# A minibinder for a bacterial pyridoxamine 5'-phosphate oxidase domain protein

The starting design was a helical minibinder of 77 residues, set against a bacterial pyridoxamine 5'-phosphate oxidase N-terminal domain-containing protein. All structures and outcomes here were computed, not measured.

Target: MTVPEELAAWVPALFDDPTRPLYAQAATVAAGGAPDVRTVHVRYVKAWDALAFAAHTSSPKWAQLKADPRLKLCFFHPRLGLQLRFEAKASLVSGAADPGVAALWSATEPWLRKEYGAKGRAPAVPGEFGAARLAVSLWDAYRVDPAHPEKNERAVHRLESGAWVPEPRTALR

Starting design: MSDGDRAIEKLDELEDAGVMTPEDHQEIKSLLYSFFEQFGVAEEDKEKIKELLNSGDIKELKKFLENLMRKIFPDLV

Predicted starting complex, target first:
């Protein structure tokens, strides 16, 4: 997974903890250019070296990403005092032959697998189970310390011509 | 000690006592972390979680947490 050097030590590990699943709001482009948004479970998928989330192939978010792969994600972790916003393009992947799809399916909780039509204890990857694999082009990491707001830090990096370039930002209102 | 930390501590005690499988422990622990650390938990739901942990009714606790996920995130799938 390509991340700015200063994020490489912790961003992939943050999304690779099965005991602390992390949920983000994913904004997509709907018909007519309208925004749409919902919560998704973001995981690091080692086989792809990328962040991804699962989606039902008949869901609105799947159809929207098929038509326009652009999305933005916002993640806030109150205990860490951390907000991550990231821009990505999704590659839609499905089918049990893909090792990342297989890994993501294996990581999906049994109760949630039933929503994809799964039956039995060790079900095969159903056709309705798809993945949005994320190619991230912008990271916006904001650390908040409510007790010491003067110590709040923000780092924004954009991928330009294969290199992460810092973007200077003023504090947002 | 936070409500989430108390819930996890009680869950770990139940696993140590052999009340649940390691698989159920991992699944329930992940749900508890998600609710207490990221989503927030209404007071009524906190009391229900506490009640089910205290009674050791692991099947009902798991069902309650899974249904709460379905209720608050209908578009997760």
């Amino acid at each position: 997974m390509t991340v700015p050097e200063e994020l490489a030590a912790w961003v992939p590990a943050l999304f690779d903890d099965p005991t602390r699943p992390l949920y983000a709001q994913a904004a997509t482009v709907a018909a007519g250019g309208a925004p749409d948004v919902r919560t998704v479970h973001v995981r690091y998928v080692k086989a792809w070296d990328a962040l991804a989330f699962a989606a039902h192939t008949s869901s609105p978010k799947w159809a929207q990403l098929k038509a326009d792969p652009r999305l933005k994600l916002c993640f806030f972790h109150p205990r860490l005092g951390l907000q991550l916003r990231f821009e990505a393009k999704a590659s839609l992947v499905s089918g049990a032959a893909d090792p990342g799809v297989a890994a993501l399916w294996s990581a999906t909780e049994p109760w949630l697998r039933k929503e994809y039509g799964a039956k039995g204890r060790a079900p095969a990857v159903p056709g309705e189970f798809g993945a949005a694999r994320l190619a991230v082009s912008l990271w916006d990491a904001y650390r908040v310390d409510p007790a010491h707001p003067e110590k709040n830090e923000r780092a924004v990096h954009r991928l330009e011509s294969g290199a992460w370039v810092p973007e200077p930002r003023t504090a947002l209102r | 000690m936070s409500d989430g930390d108390r819930a996890i501590e009680k869950l770990d005690e139940l696993e140590d006592a052999g009340v649940m499988t390691p698989e159920d422990h991992q699944e329930i622990k992940s749900l508890l972390y998600s609710f207490f650390e990221q989503f927030g938990v209404a007071e009524e739901d906190k009391e229900k979680i506490k009640e089910l942990l205290n009674s050791g009714d692991i099947k009902e606790l798991k069902k309650f947490l899974e249904n709460l996920m379905r209720k608050i995130f209908p578009d997760l799938v």

The binder's second helix lay along target P18 to Y23, while binder D5 and E37 formed salt bridges with target R79. The fourth helix rested on target W111. In the binder's terminal loop, L76 and V77 nestled among target residues including V40, H56, L112 and Y116.

## F39W+F73N+V77D

The predicted binding verdict on F39W+F73N+V77D was much worse than for the start. In the binder's loop, D77 hydrogen-bonded to target Y116 but lost valine's contacts with H56, K61, L112 and E115, suggesting that a charge suited this site poorly. Binder N73 only grazed target T39, which W39 now reached from the second helix.

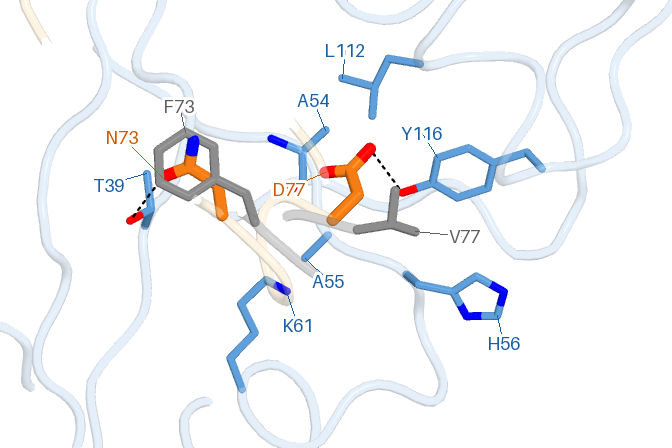
V77D and F73N near target T39, H56 and Y116, with old side chains gray, new ones orange and target residues blue. Here and below, any dashes link polar atoms that lie close in one sampled model; a bond that most other predictions lack is treated as absent in the text.

## D5P+M69Y+F73M

The D5P+M69Y+F73M mutant showed far poorer predicted binding and could not be placed reliably. Binder M69 had lain against target Y23 and W111, and F73 against target T39. Proline removed the charge that paired with target R79 and may have disturbed the first helix.

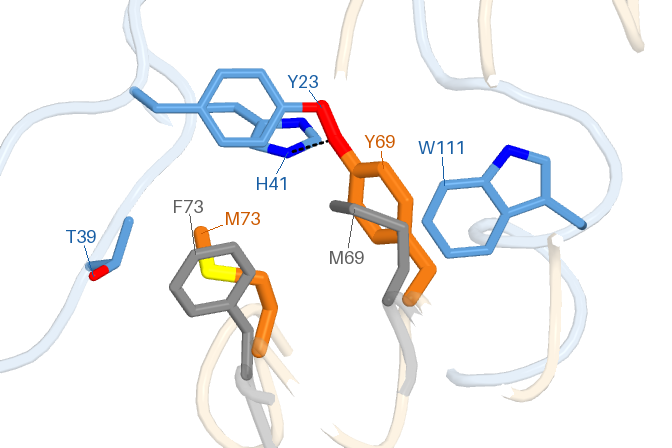
M69Y and F73M beside target Y23, T39, H41 and W111.

## E27D+F73N

E27D+F73N was a predicted winner for binding, and both edits were kept. Binder N73 preserved phenylalanine's contact with target T39 and added a hydrogen bond, as suits an amide beside threonine. In the second helix, the shorter D27 largely withdrew from target P110. Neither edit was tested alone, so the gain belonged to the pair.

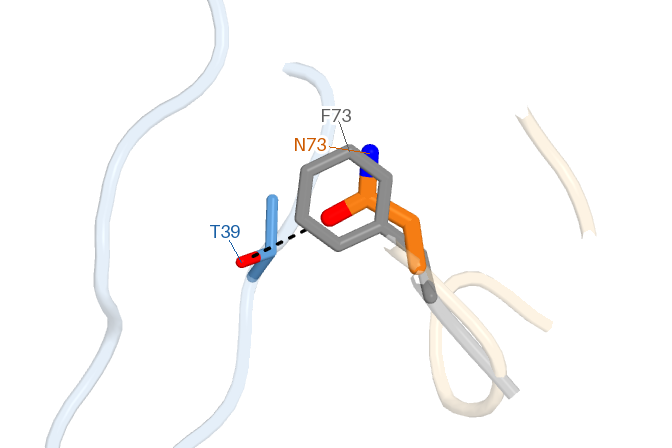
F73N beside target T39.

## Q38F+V77I

Against the best design so far, Q38F+V77I ranked lower for predicted binding. Binder F38 exchanged a hydrogen bond to the target's Y23 backbone for packing against Y23, F75 and H77. Binder I77 retained valine's packing but lost its backbone bond to target H56. Hydrogen bonds to target P18 and R20 also disappeared, and these losses perhaps outweighed the new packing.

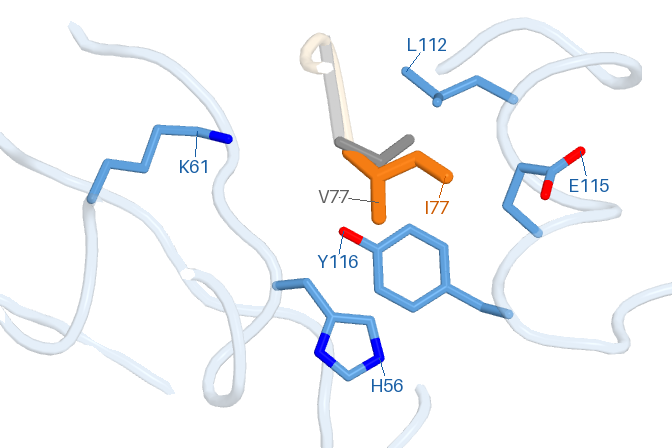
V77I among target H56, K61, E115 and Y116.

## K29N+E37Q+M69Y

For K29N+E37Q+M69Y, the verdict was sharply worsened predicted binding, with no dependable pose. Binder K29 had touched target T19, and E37 had paired with target R20 and R79. Neutral glutamine cannot form those salt bridges, a plausible cost, though one inseparable from the other edits.

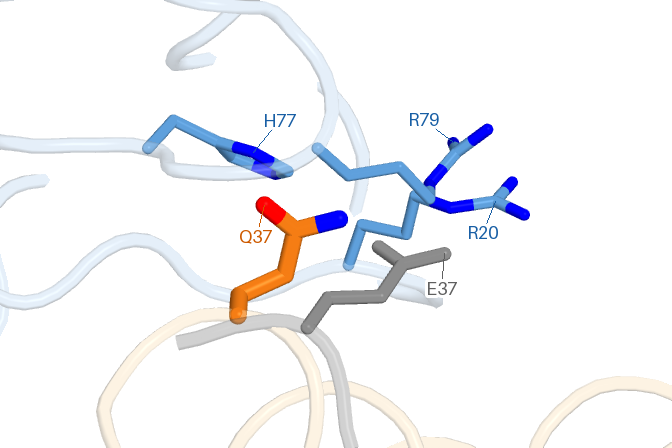
E37Q, overlaid on the earlier design's pose, near target R20, H77 and R79.

## K29R+S34K+R70Y

The K29R+S34K+R70Y mutant showed much poorer modelled binding, and its placement was uncertain. The binder's small S34 had sat at the edge of target P21 and Y23, where a long, charged lysine may have fitted badly. The other edits altered residues touching target T19 and W111.

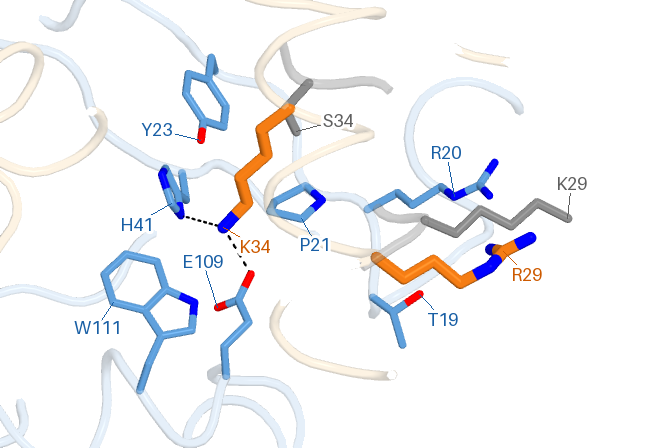
S34K and K29R near target T19, R20, P21 and Y23.

## Q38F+E66P+M69Y

Q38F+E66P+M69Y came out a winner for predicted binding and was carried forward. Binder F38 gave up glutamine's hydrogen bond to settle among target Y23, F75, H77 and P78, a ring-rich patch suited to phenylalanine. In the fourth helix, P66 and Y69 maintained contact with target W111, and Y69 traded contact with target Y23 for a hydrogen bond to H41. Q38F and M69Y had both appeared in lower-ranked mutants, so their value may have depended on the accompanying edits.

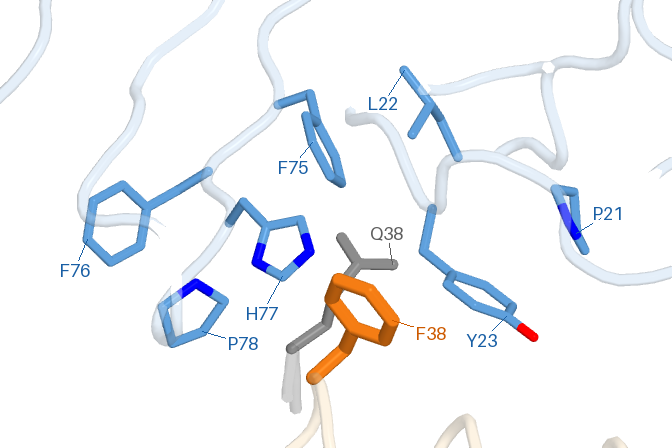
Q38F among target Y23, F75, H77 and P78.

## L31M+L76K+V77H

Compared with the best design so far, L31M+L76K+V77H ranked far lower for predicted binding. No trustworthy pose emerged. Binder L31, in the second helix, had touched target W111, while L76 had lain against target V40, H41 and L112. Lysine in that largely nonpolar site was probably costly, and histidine may have been too bulky or polar to replace V77.

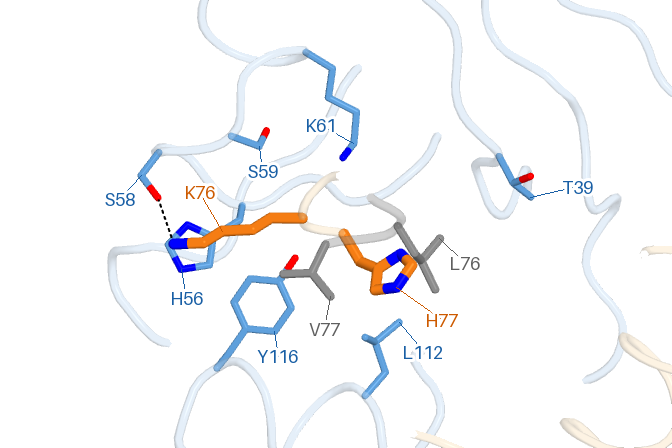
V77H and L76K near target H56, K61, L112 and Y116.

## L31I+R70H

The computed verdict on L31I+R70H was greatly worsened binding. Binder I31 still met target W111. In the fourth helix, H70 also touched that tryptophan but replaced arginine's salt bridge to target E115 with a hydrogen bond. Losing the charge pair may have mattered, but binder E23 gained one with target R121, so the contacts did not fully explain the drop.

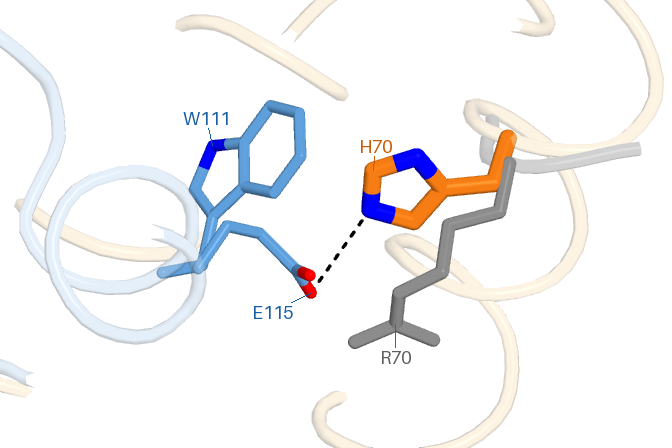
R70H beside target W111 and E115.

## E23R+E37R

The E23R+E37R mutant showed far weaker predicted binding. Both edits reversed charges on the second helix, placing R23 near target R113 and R37 near its former salt-bridge partner, target R79. Binder D5 lost its own bridge to that arginine. Repulsion likely outweighed a new hydrogen bond from R23 to the target's R121 backbone.

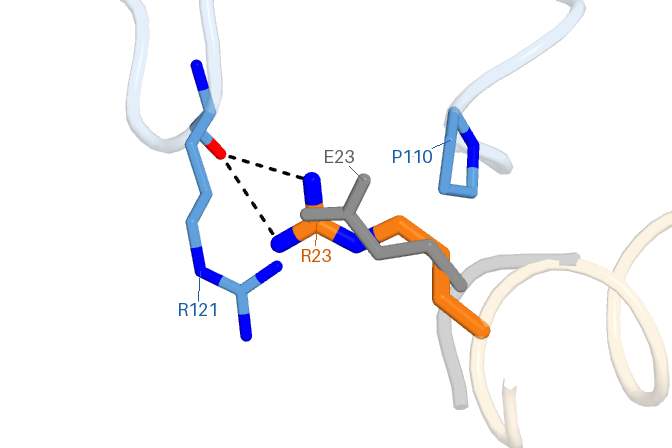
E23R near target P110 and R121.

## Y33L+N73H+V77H

Y33L+N73H+V77H was a heavy loser for predicted binding and yielded no reliable pose. It removed the binder ring lying against target R20 and Y23, replaced the asparagine bonded to target T39, and again put histidine at the terminus. Any of these could have contributed.

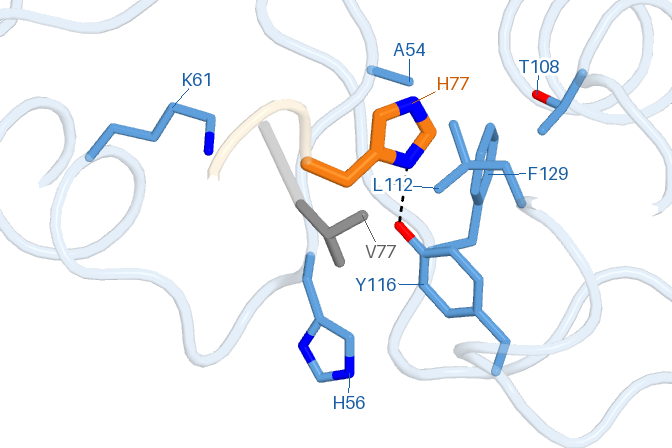
V77H near target H56, K61, L112 and Y116.

## F39Y+L76K

Set against the best design so far, F39Y+L76K ranked far lower for computed binding, with its position unresolved. Binder F39, which had leaned on target Y23, acquired a hydroxyl. This second setback involving L76K was consistent with a penalty for charge near target V40 and L112, without isolating it.

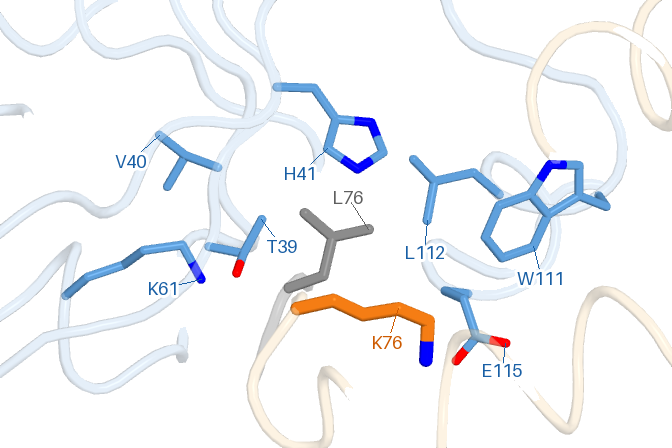
L76K near target V40, H41 and L112.

## Q26L+L76I+V77I

The verdict on Q26L+L76I+V77I was improved predicted binding, and all three edits stayed. In the second helix, L26 touched target T19, whereas glutamine had touched P110. Both loop isoleucines kept their predecessors' packing partners, although I76 lost a backbone hydrogen bond to target K61. Unlike in Q38F+V77I, binder I77 held its backbone bond to target H56. A better nonpolar fit was possible, but the contacts showed no clear cause.

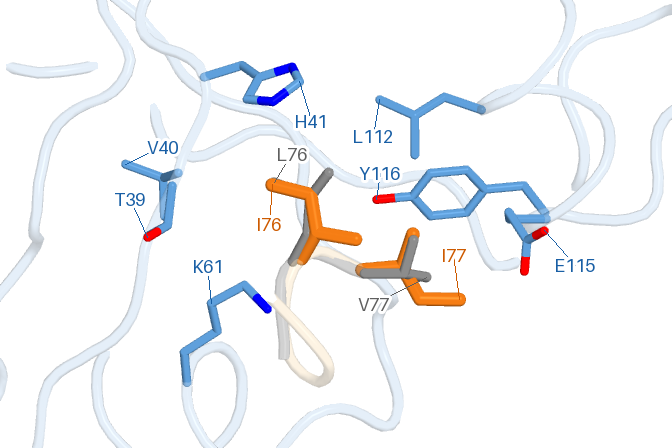
V77I and L76I among target V40, H41, L112 and Y116.

## L31I+S34Y+N73S

The L31I+S34Y+N73S mutant showed much poorer predicted binding and no convincing placement. Binder L31 had adjoined target W111, and S34 target Y23, where tyrosine may have caused crowding. In the loop, serine was perhaps too short to preserve asparagine's bond to target T39.

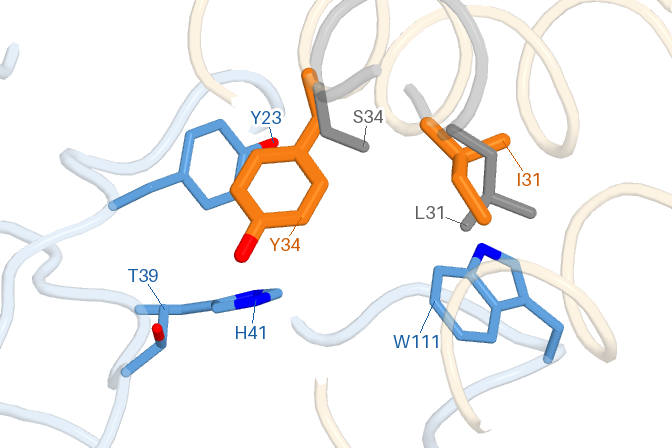
S34Y and L31I near target Y23, T39, H41 and W111.

## E23I+L31Q+R70A

E23I+L31Q+R70A lost by a wide margin in predicted binding, leaving its new contacts uncertain. Alanine could not sustain binder R70's salt bridge to target E115, and glutamine made a nonpolar neighbour of target W111 polar. Binder E23 had rested on target P110.

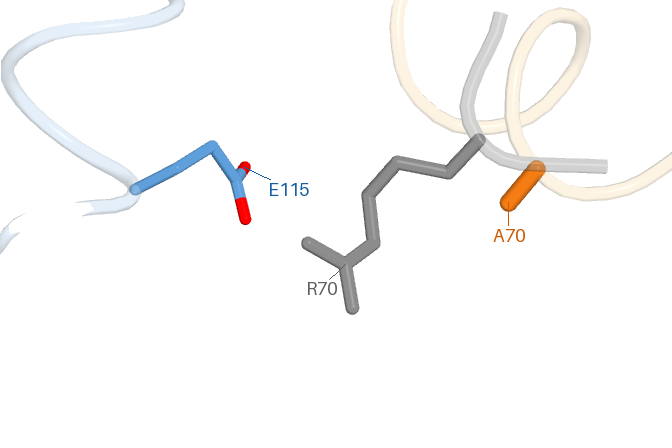
R70A, overlaid on the earlier design's pose, beside target E115.

## L31E+F38Y

Benchmarked against the best design so far, L31E+F38Y ranked far lower for predicted binding and lacked a credible pose. Holding the earlier arrangement would have put a carboxylate against target W111 and a hydroxyl into the patch around target F75, both probably costly to shield from water.

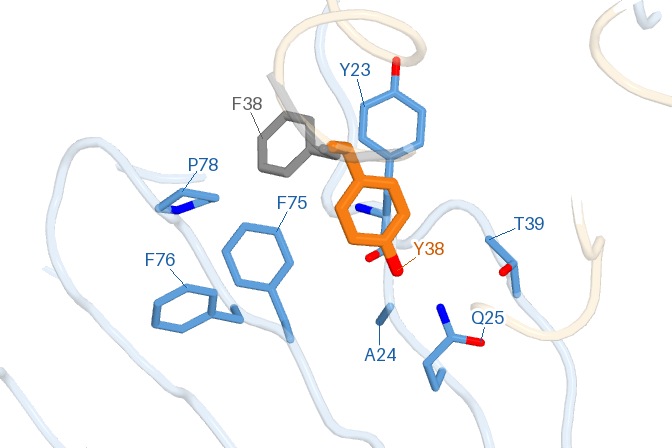
F38Y, overlaid on the earlier design's pose, among target Y23, F75 and P78.

## The final design

The overall best carried Q26L+E27D+Q38F+E66P+M69Y+F73N+L76I+V77I. Its predicted binding was far better than that of the start, and its interface was modelled with confidence.

Final design: MSDGDRAIEKLDELEDAGVMTPEDHLDIKSLLYSFFEFFGVAEEDKEKIKELLNSGDIKELKKFLPNLYRKINPDII

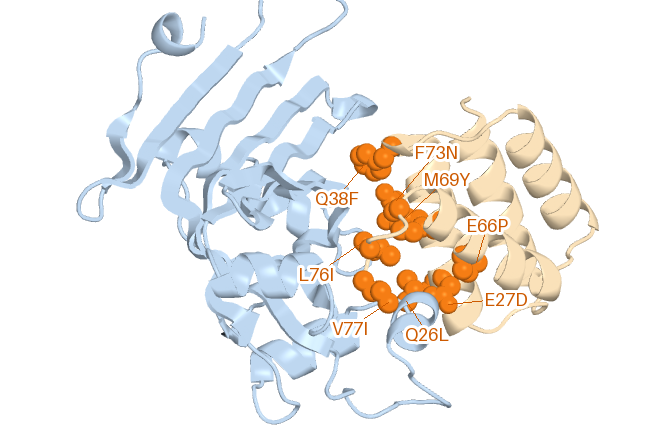
The final complex, with the target pale blue, the binder pale orange and side chains that differ from the start as orange spheres.

## What the target wanted from a binder

The predictions favored branched nonpolar side chains at binder positions 76 and 77, against target V40, L112 and Y116, with the terminal backbone bonded to target H56 and K61. They also favored phenylalanine at 38, among target Y23, F75, H77 and P78, and a cluster of binder D27, L31, P66 and Y69 around target W111.

The preferred polar contacts were hydrogen bonds from binder Y69 and N73 to target H41 and T39, respectively, with acids at binder 5 and 37 facing target R79 and arginine at 70 facing target E115.

Because edits always came in groups, these preferences remained inferences. The predictions argued against charge or histidine at binder 76 or 77 in the forms tried, positive charge beside the target's arginines, larger side chains at 34 and 39, and replacing L31 or R70.